How do you grip a surface that is oily in some places and charged in others? That is the problem posed by this site on the CdiA-CT RNase A domain-containing protein from Alcaligenaceae bacteria. A helix and its neighboring loops mix aromatic and aliphatic side chains with acids and bases, and a binder has to cover the former without stranding the latter away from water.

The target sequence is: MTAFCVFGITEPLARKSAEAASKTWLAKMSSQERAEVTAATVDAWIRDRTAEMLKNGKPKQVSAAFDAPQFAEDWIALAKRTVKARGLRVMVRGEKTDRHGATVISKRTKRPVIAWVPYQP

The starting design is an 89-residue minibinder: ESEIDRLLASRRFVRYFKALYELLLEKYGSERSTRVVERLFEKALSARSRRRRAFYARRAVEYIARLLEGDPEIKRLFERALERFRRRA

Predicted complex (target, then binder):
Amino acid sequence: MTAFCVFGITEPLARKSAEAASKTWLAKMSSQERAEVTAATVDAWIRDRTAEMLKNGKPKQVSAAFDAPQFAEDWIALAKRTVKARGLRVMVRGEKTDRHGATVISKRTKRPVIAWVPYQP
Amino acid sequence: ESEIDRLLASRRFVRYFKALYELLLEKYGSERSTRVVERLFEKALSARSRRRRAFYARRAVEYIARLLEGDPEIKRLFERALERFRRRA
């Protein structure tokens, strides 16, 4: 089955990721350090990390998988009107190639590596 | 049974529609309206019958339709997406 999705960075996904990371950040603090942290401190940390991820984050899957590229294109069109986003691109499930164009073969399975690769219409 | 109800009975269509609606909720949803819509989609996707799935999905669609009234461009984008899905279903 051929699958398509959208890769990129979106503010909602970045914020969700920053929220999860804030729990790890707090969990690593001593009781004394945590006593100095307020709700405002956590909110600012999340905002700063979300902004950093929007600016510099590595693109990753931001949409559900679809079974046609037009559905991923429609998702991008709507995302551009509804959320802050960067680098939105349609990806397809396909054979990974190296920088020379050769198919990457898994040494473990002896079969082509299947990955999300750029969709080229 | 209307064409839209037939589509809303499909888990495949409901998942696609939910993906689009999550974007809308980021722009137009309140905390409360987001919870309502999320619950309706959860009920639709967990429904054991096509009739029950269409019922919950239709309520989610009707809720979102009010949000689209003020944004003709987004309404057109949704309509295009629905048409493309219909043609491939």

Every structure here is a prediction, and every verdict on binding is computed from those models rather than measured. Each variant makes one replacement in the best design so far, which we call the reference.

## L20I

Binder L20, on helix 2, rests against target W75 and L78. Does L20I cost us anything in binding? Yes, the predicted loss is large, and leucine stays.

Isoleucine meets the same target residues, though binder I74 loses touch with target L78. The two isomers differ in where they branch. Isoleucine forks right beside the backbone, which probably suits this helix and its packing less well.

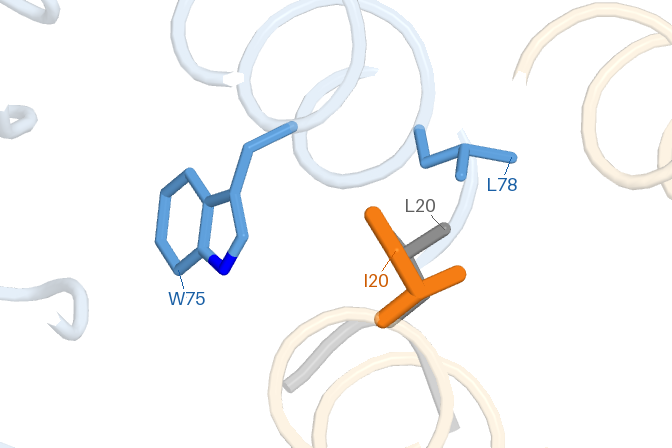
L20I, with the old side chain in gray, the new one in orange, and target W75 and L78 in blue. Here and below, any dashes link polar atoms that lie close in one sampled model; only those that persist from model to model count as bonds in the text.

## L23M

A turn along helix 2, binder L23 nestles among target W75, L78, A79 and V83. What does L23M do to binding? It sharply impairs it in the prediction, so the reference stands.

Methionine gains a backbone hydrogen bond to target T82 but gives up V83. Binder K27 loses its hydrogen bond to the backbone of target R81, and binder I74 trades target L78 for T82. Leucine's forked tip likely fills this hollow better than a longer, flexible chain.

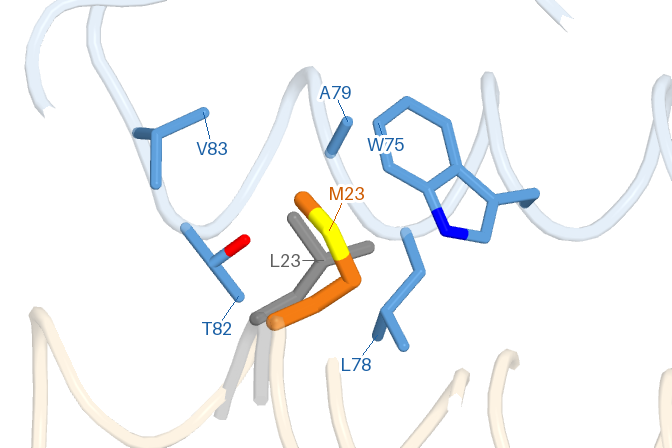
L23M among target W75, L78, A79, T82 and V83.

## R88Y

Binder R88, near the end of helix 5, lies against target A68 and F71. Is the R88Y variant a stronger or weaker binder than the reference? It is predicted to be stronger, and it becomes the new reference.

Tyrosine keeps those neighbors and adds target D67. Arginine had no salt bridge here, and a flat ring plausibly covers the nonpolar patch better than a mobile, charged chain.

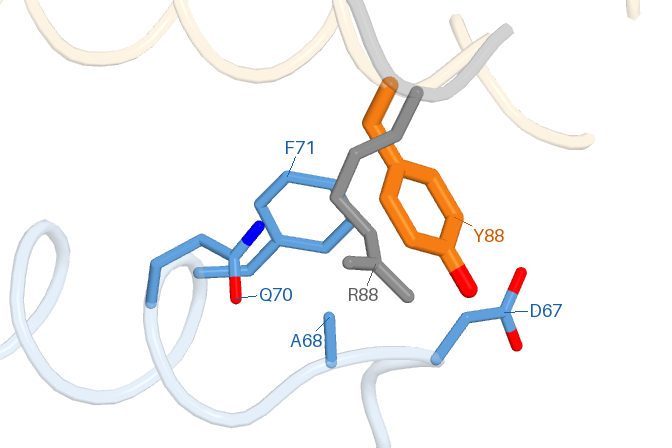
R88Y beside target D67, A68, Q70 and F71.

## E1M

Binder E1 sits in the loop that starts the chain, with no lasting target contact. Does E1M cost us any binding? No, predicted binding holds, but without a gain the replacement is left behind.

Methionine finds no steady partner either, so the position is probably too remote for its charge to matter.

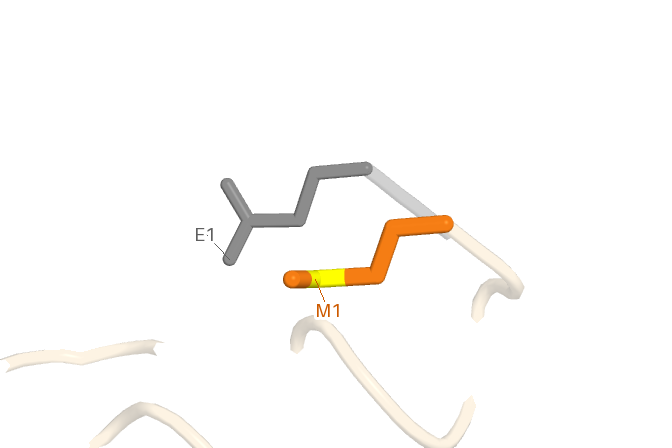
E1M, with no target residue near enough to draw.

## L20F

Back on helix 2, binder L20 touches target W75 and L78. What does L20F mean for binding? The models show no real effect, and leucine is kept.

Phenylalanine also reaches target F66 and D74. Elsewhere, binder F13 meets target F71 and binder Y16 hydrogen bonds to target D67, while binder R84 loses a salt bridge to target E73. There seems to be room for this ring, but a longer list of contacts need not mean a better interface.

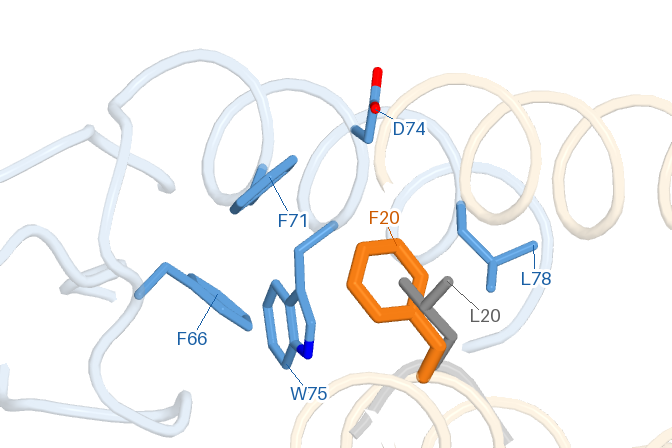
L20F with target F66, F71, D74, W75 and L78.

## F85L

On helix 5, binder F85 leans on target F71. Does the F85L variant bind more strongly or more weakly than the reference? More weakly, by prediction, so phenylalanine remains.

Leucine still touches target F71. Binder Y16 gains a hydrogen bond to target D74, but binder R80 and R84 lose salt bridges to target D74 and E73, respectively. The cost may come from giving up ring-to-ring contact, from those shifts along the helix, or both.

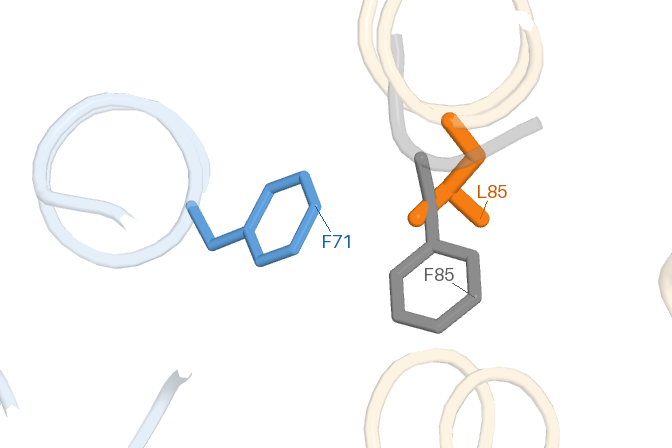
F85L next to target F71.

## I74A

Early in helix 5, binder I74 lies against target R81. Does trimming it with I74A cost us binding? No, computed binding holds, and the reference is unchanged.

Alanine only grazes target L78 and R81. Binder D71 takes over from binder E73 in pairing with target R81, and binder L77 shifts from target R81 to L78. These neighbors may be making up for the missing bulk.

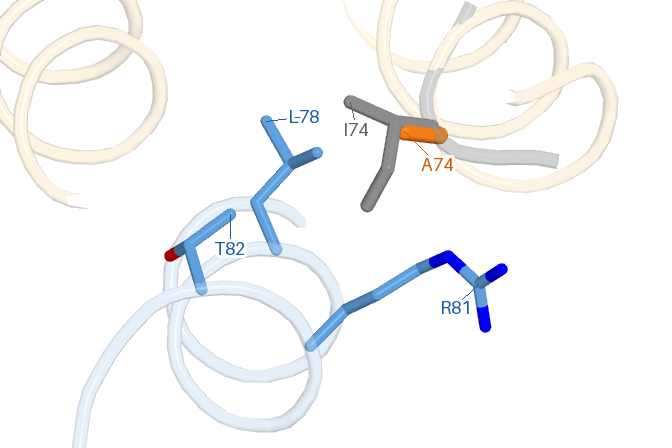
I74A near target L78, R81 and T82.

## Y88F

Binder Y88 on helix 5 now covers target D67, A68 and F71. How does Y88F, which removes its hydroxyl, affect binding? No effect is predicted, and tyrosine carries on.

Phenylalanine touches the same residues. Because this variant isolates the hydroxyl, it suggests that the earlier gain over arginine comes from the ring.

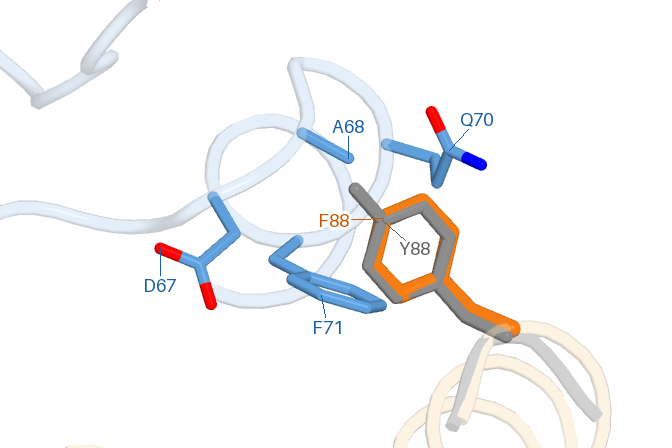
Y88F beside target D67, A68, Q70 and F71.

## Y21A

Binder Y21 belongs to helix 2 but has no steady contact with the target. Is the Y21A variant stronger or weaker than the reference? Its modelled binding is stronger, so the reference now carries both Y21A and R88Y.

Alanine has no steady target contact either. Binder L77 loses touch with target A77 and R81, binder R80 loses its salt bridge to target D74, and binder E26 comes close to the like-charged target E11. These contacts do not explain the gain. Alanine's preference for helices could contribute, but that is a guess.

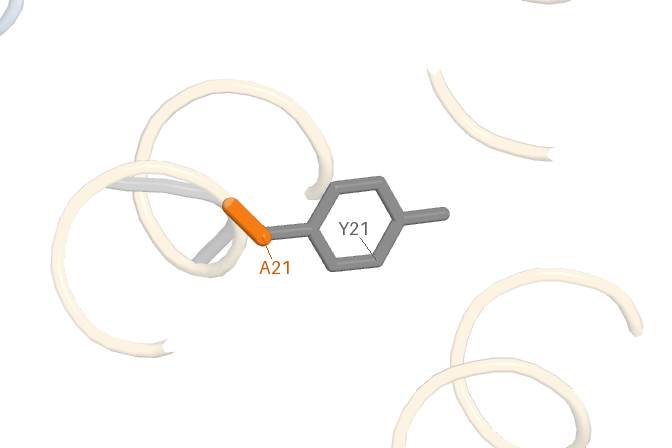
Y21A, with no target residue close enough to show.

## A19E

Binder A19 on helix 2 sets its methyl group against target F66. Is there a binding cost to A19E? None is predicted, nor any gain, so alanine stays.

Glutamate keeps target F66, touches A64 and hydrogen bonds to that residue's backbone. Binder Y16 also gains a hydrogen bond to the backbone of target F71. The price of placing a charge beside a nonpolar ring may cancel these additions.

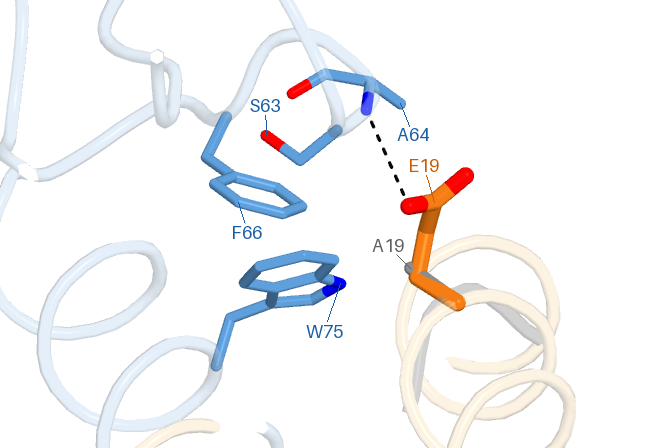
A19E with target S63, A64, F66 and W75.

## D71N

Binder D71 lies in the loop before helix 5, without a regular target partner in the reference. What does D71N do for binding? Essentially nothing in the models, and it is not adopted.

Asparagine is similar in shape but neutral, and it also stays unpaired. The negative charge here appears dispensable.

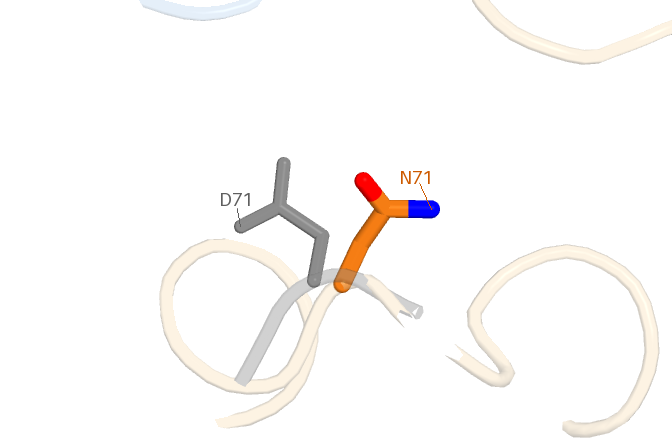
D71N, with no target residue within drawing range.

## I4E

On helix 1, binder I4 makes no consistent target contact. Is the I4E variant a stronger or weaker binder? Neither: it is predicted to be about on par with the reference, which stays as it is.

Glutamate does not engage the target either. Distance from the interface probably explains why even a switch from oily to charged passes unnoticed.

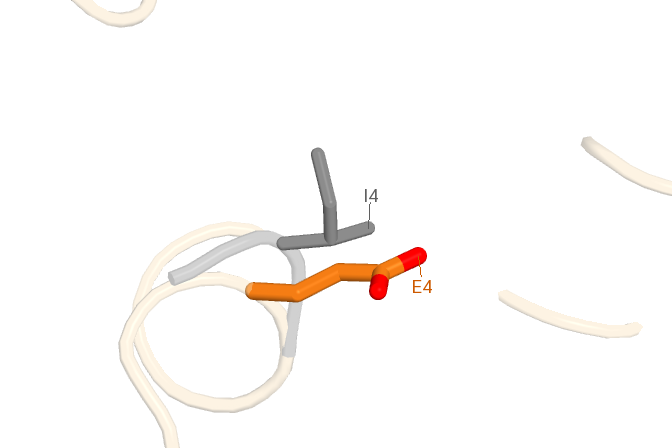
I4E, too far from the target for any of its residues to be drawn.

## E73L

Binder E73 on helix 5 lies along target R81 and forms a salt bridge with it. Does E73L cost us anything? No, binding is expected to hold at about the same level, and the reference keeps its glutamate.

Leucine cannot form the bridge but still touches target R81, as binder L77 now does too. Salt bridges exposed to water are often worth little, so nonpolar contact may be an even trade.

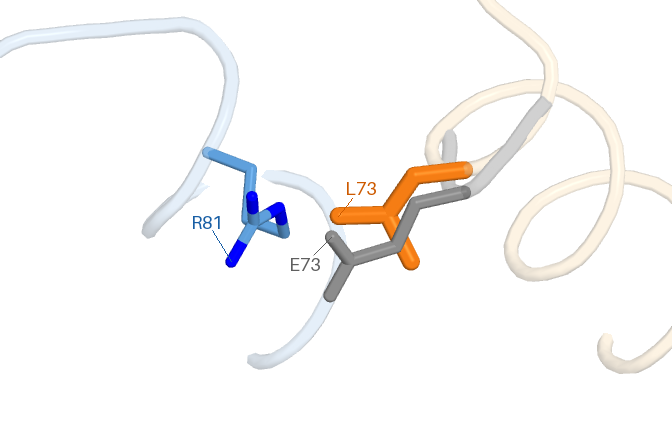
E73L alongside target R81.

## L20W

Binder L20 on helix 2 still sits against target W75 and L78. What happens to binding with L20W? It is impaired in the prediction, and leucine keeps its place.

Tryptophan adds target F71 and D74 to those contacts, while binder Y16 hydrogen bonds to target D67 and binder R84 reaches target Q70. Since phenylalanine is tolerated, the double ring may exceed the comfortable space. Size cannot be the whole story, because isoleucine does badly at leucine's size, so shape seems to count too.

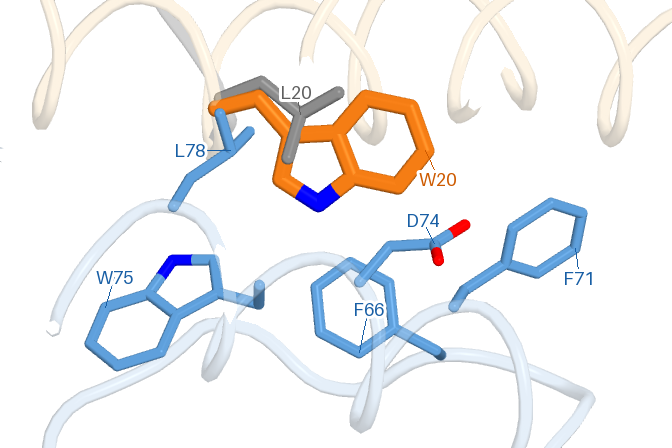
L20W with target F66, F71, D74, W75 and L78.

## K27R

On helix 2, binder K27 touches target T82 and hydrogen bonds to the backbone of target R81. Is the K27R variant stronger or weaker than the reference? Neither, as computed binding is about level, and lysine is retained.

Arginine keeps the contact with target T82 but drops the hydrogen bond, which suggests that this bond is not essential.

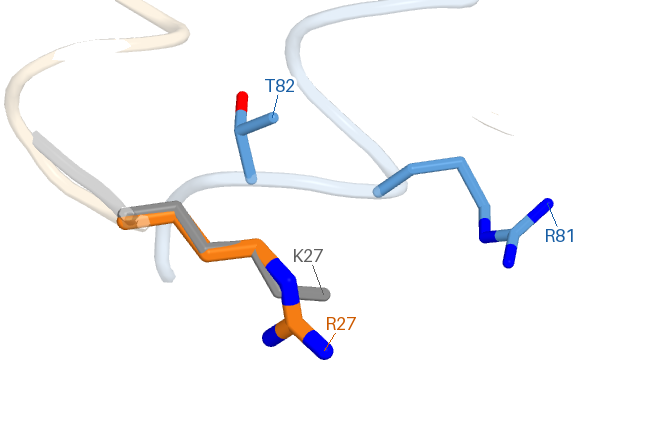
K27R near target R81 and T82.

## A81L

Midway along helix 5, binder A81 touches target D74. Do we lose any binding with A81L? No, predicted binding is much the same, and the replacement is not carried forward.

Leucine touches the same aspartate and finds no new partner. The extra bulk apparently fits but has little to gain beside a charged side chain.

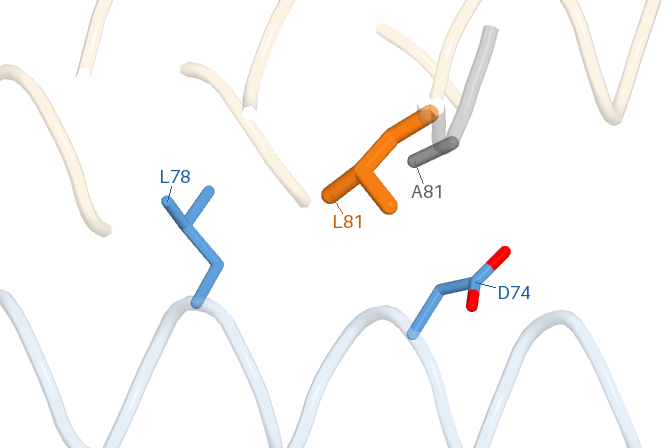
A81L beside target D74 and L78.

## What this target wants

The best design overall carries Y21A and R88Y. It is predicted to bind better than the starting design, and its interface is modelled with confidence.

Its sequence is: ESEIDRLLASRRFVRYFKALAELLLEKYGSERSTRVVERLFEKALSARSRRRRAFYARRAVEYIARLLEGDPEIKRLFERALERFRRYA

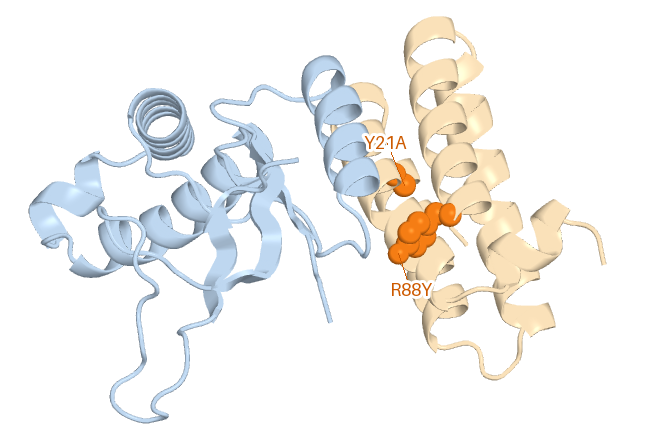
The whole final complex, with the target in pale blue, the binder in pale orange, and the side chains changed by Y21A and R88Y as orange spheres.

The predictions favor well-fitted nonpolar side chains from binder helices 2 and 5. Binder position 20 suits leucine or phenylalanine against target W75 and L78, and position 23 prefers leucine among target W75, L78, A79 and V83. Around target F71, aromatic rings are favored: phenylalanine at binder position 85, and tyrosine or phenylalanine at 88. Alanine also does better than tyrosine at binder position 21, for reasons the contacts leave open.

Around this core, binder R12, E26, E73 and R84 form salt bridges with target D67, R15, R81 and D74, respectively. Of these, only binder E73 is tested, and leucine serves about as well. Binder positions 19, 27, 74 and 81 likewise accept the replacements tried, with no predicted benefit.

The models argue against isoleucine at binder position 20 and methionine at 23 above all, and also against tryptophan at 20, leucine at 85 and a return to arginine at 88. Within the core, they favor a matching shape over side chains that are merely oily or touch more of the target.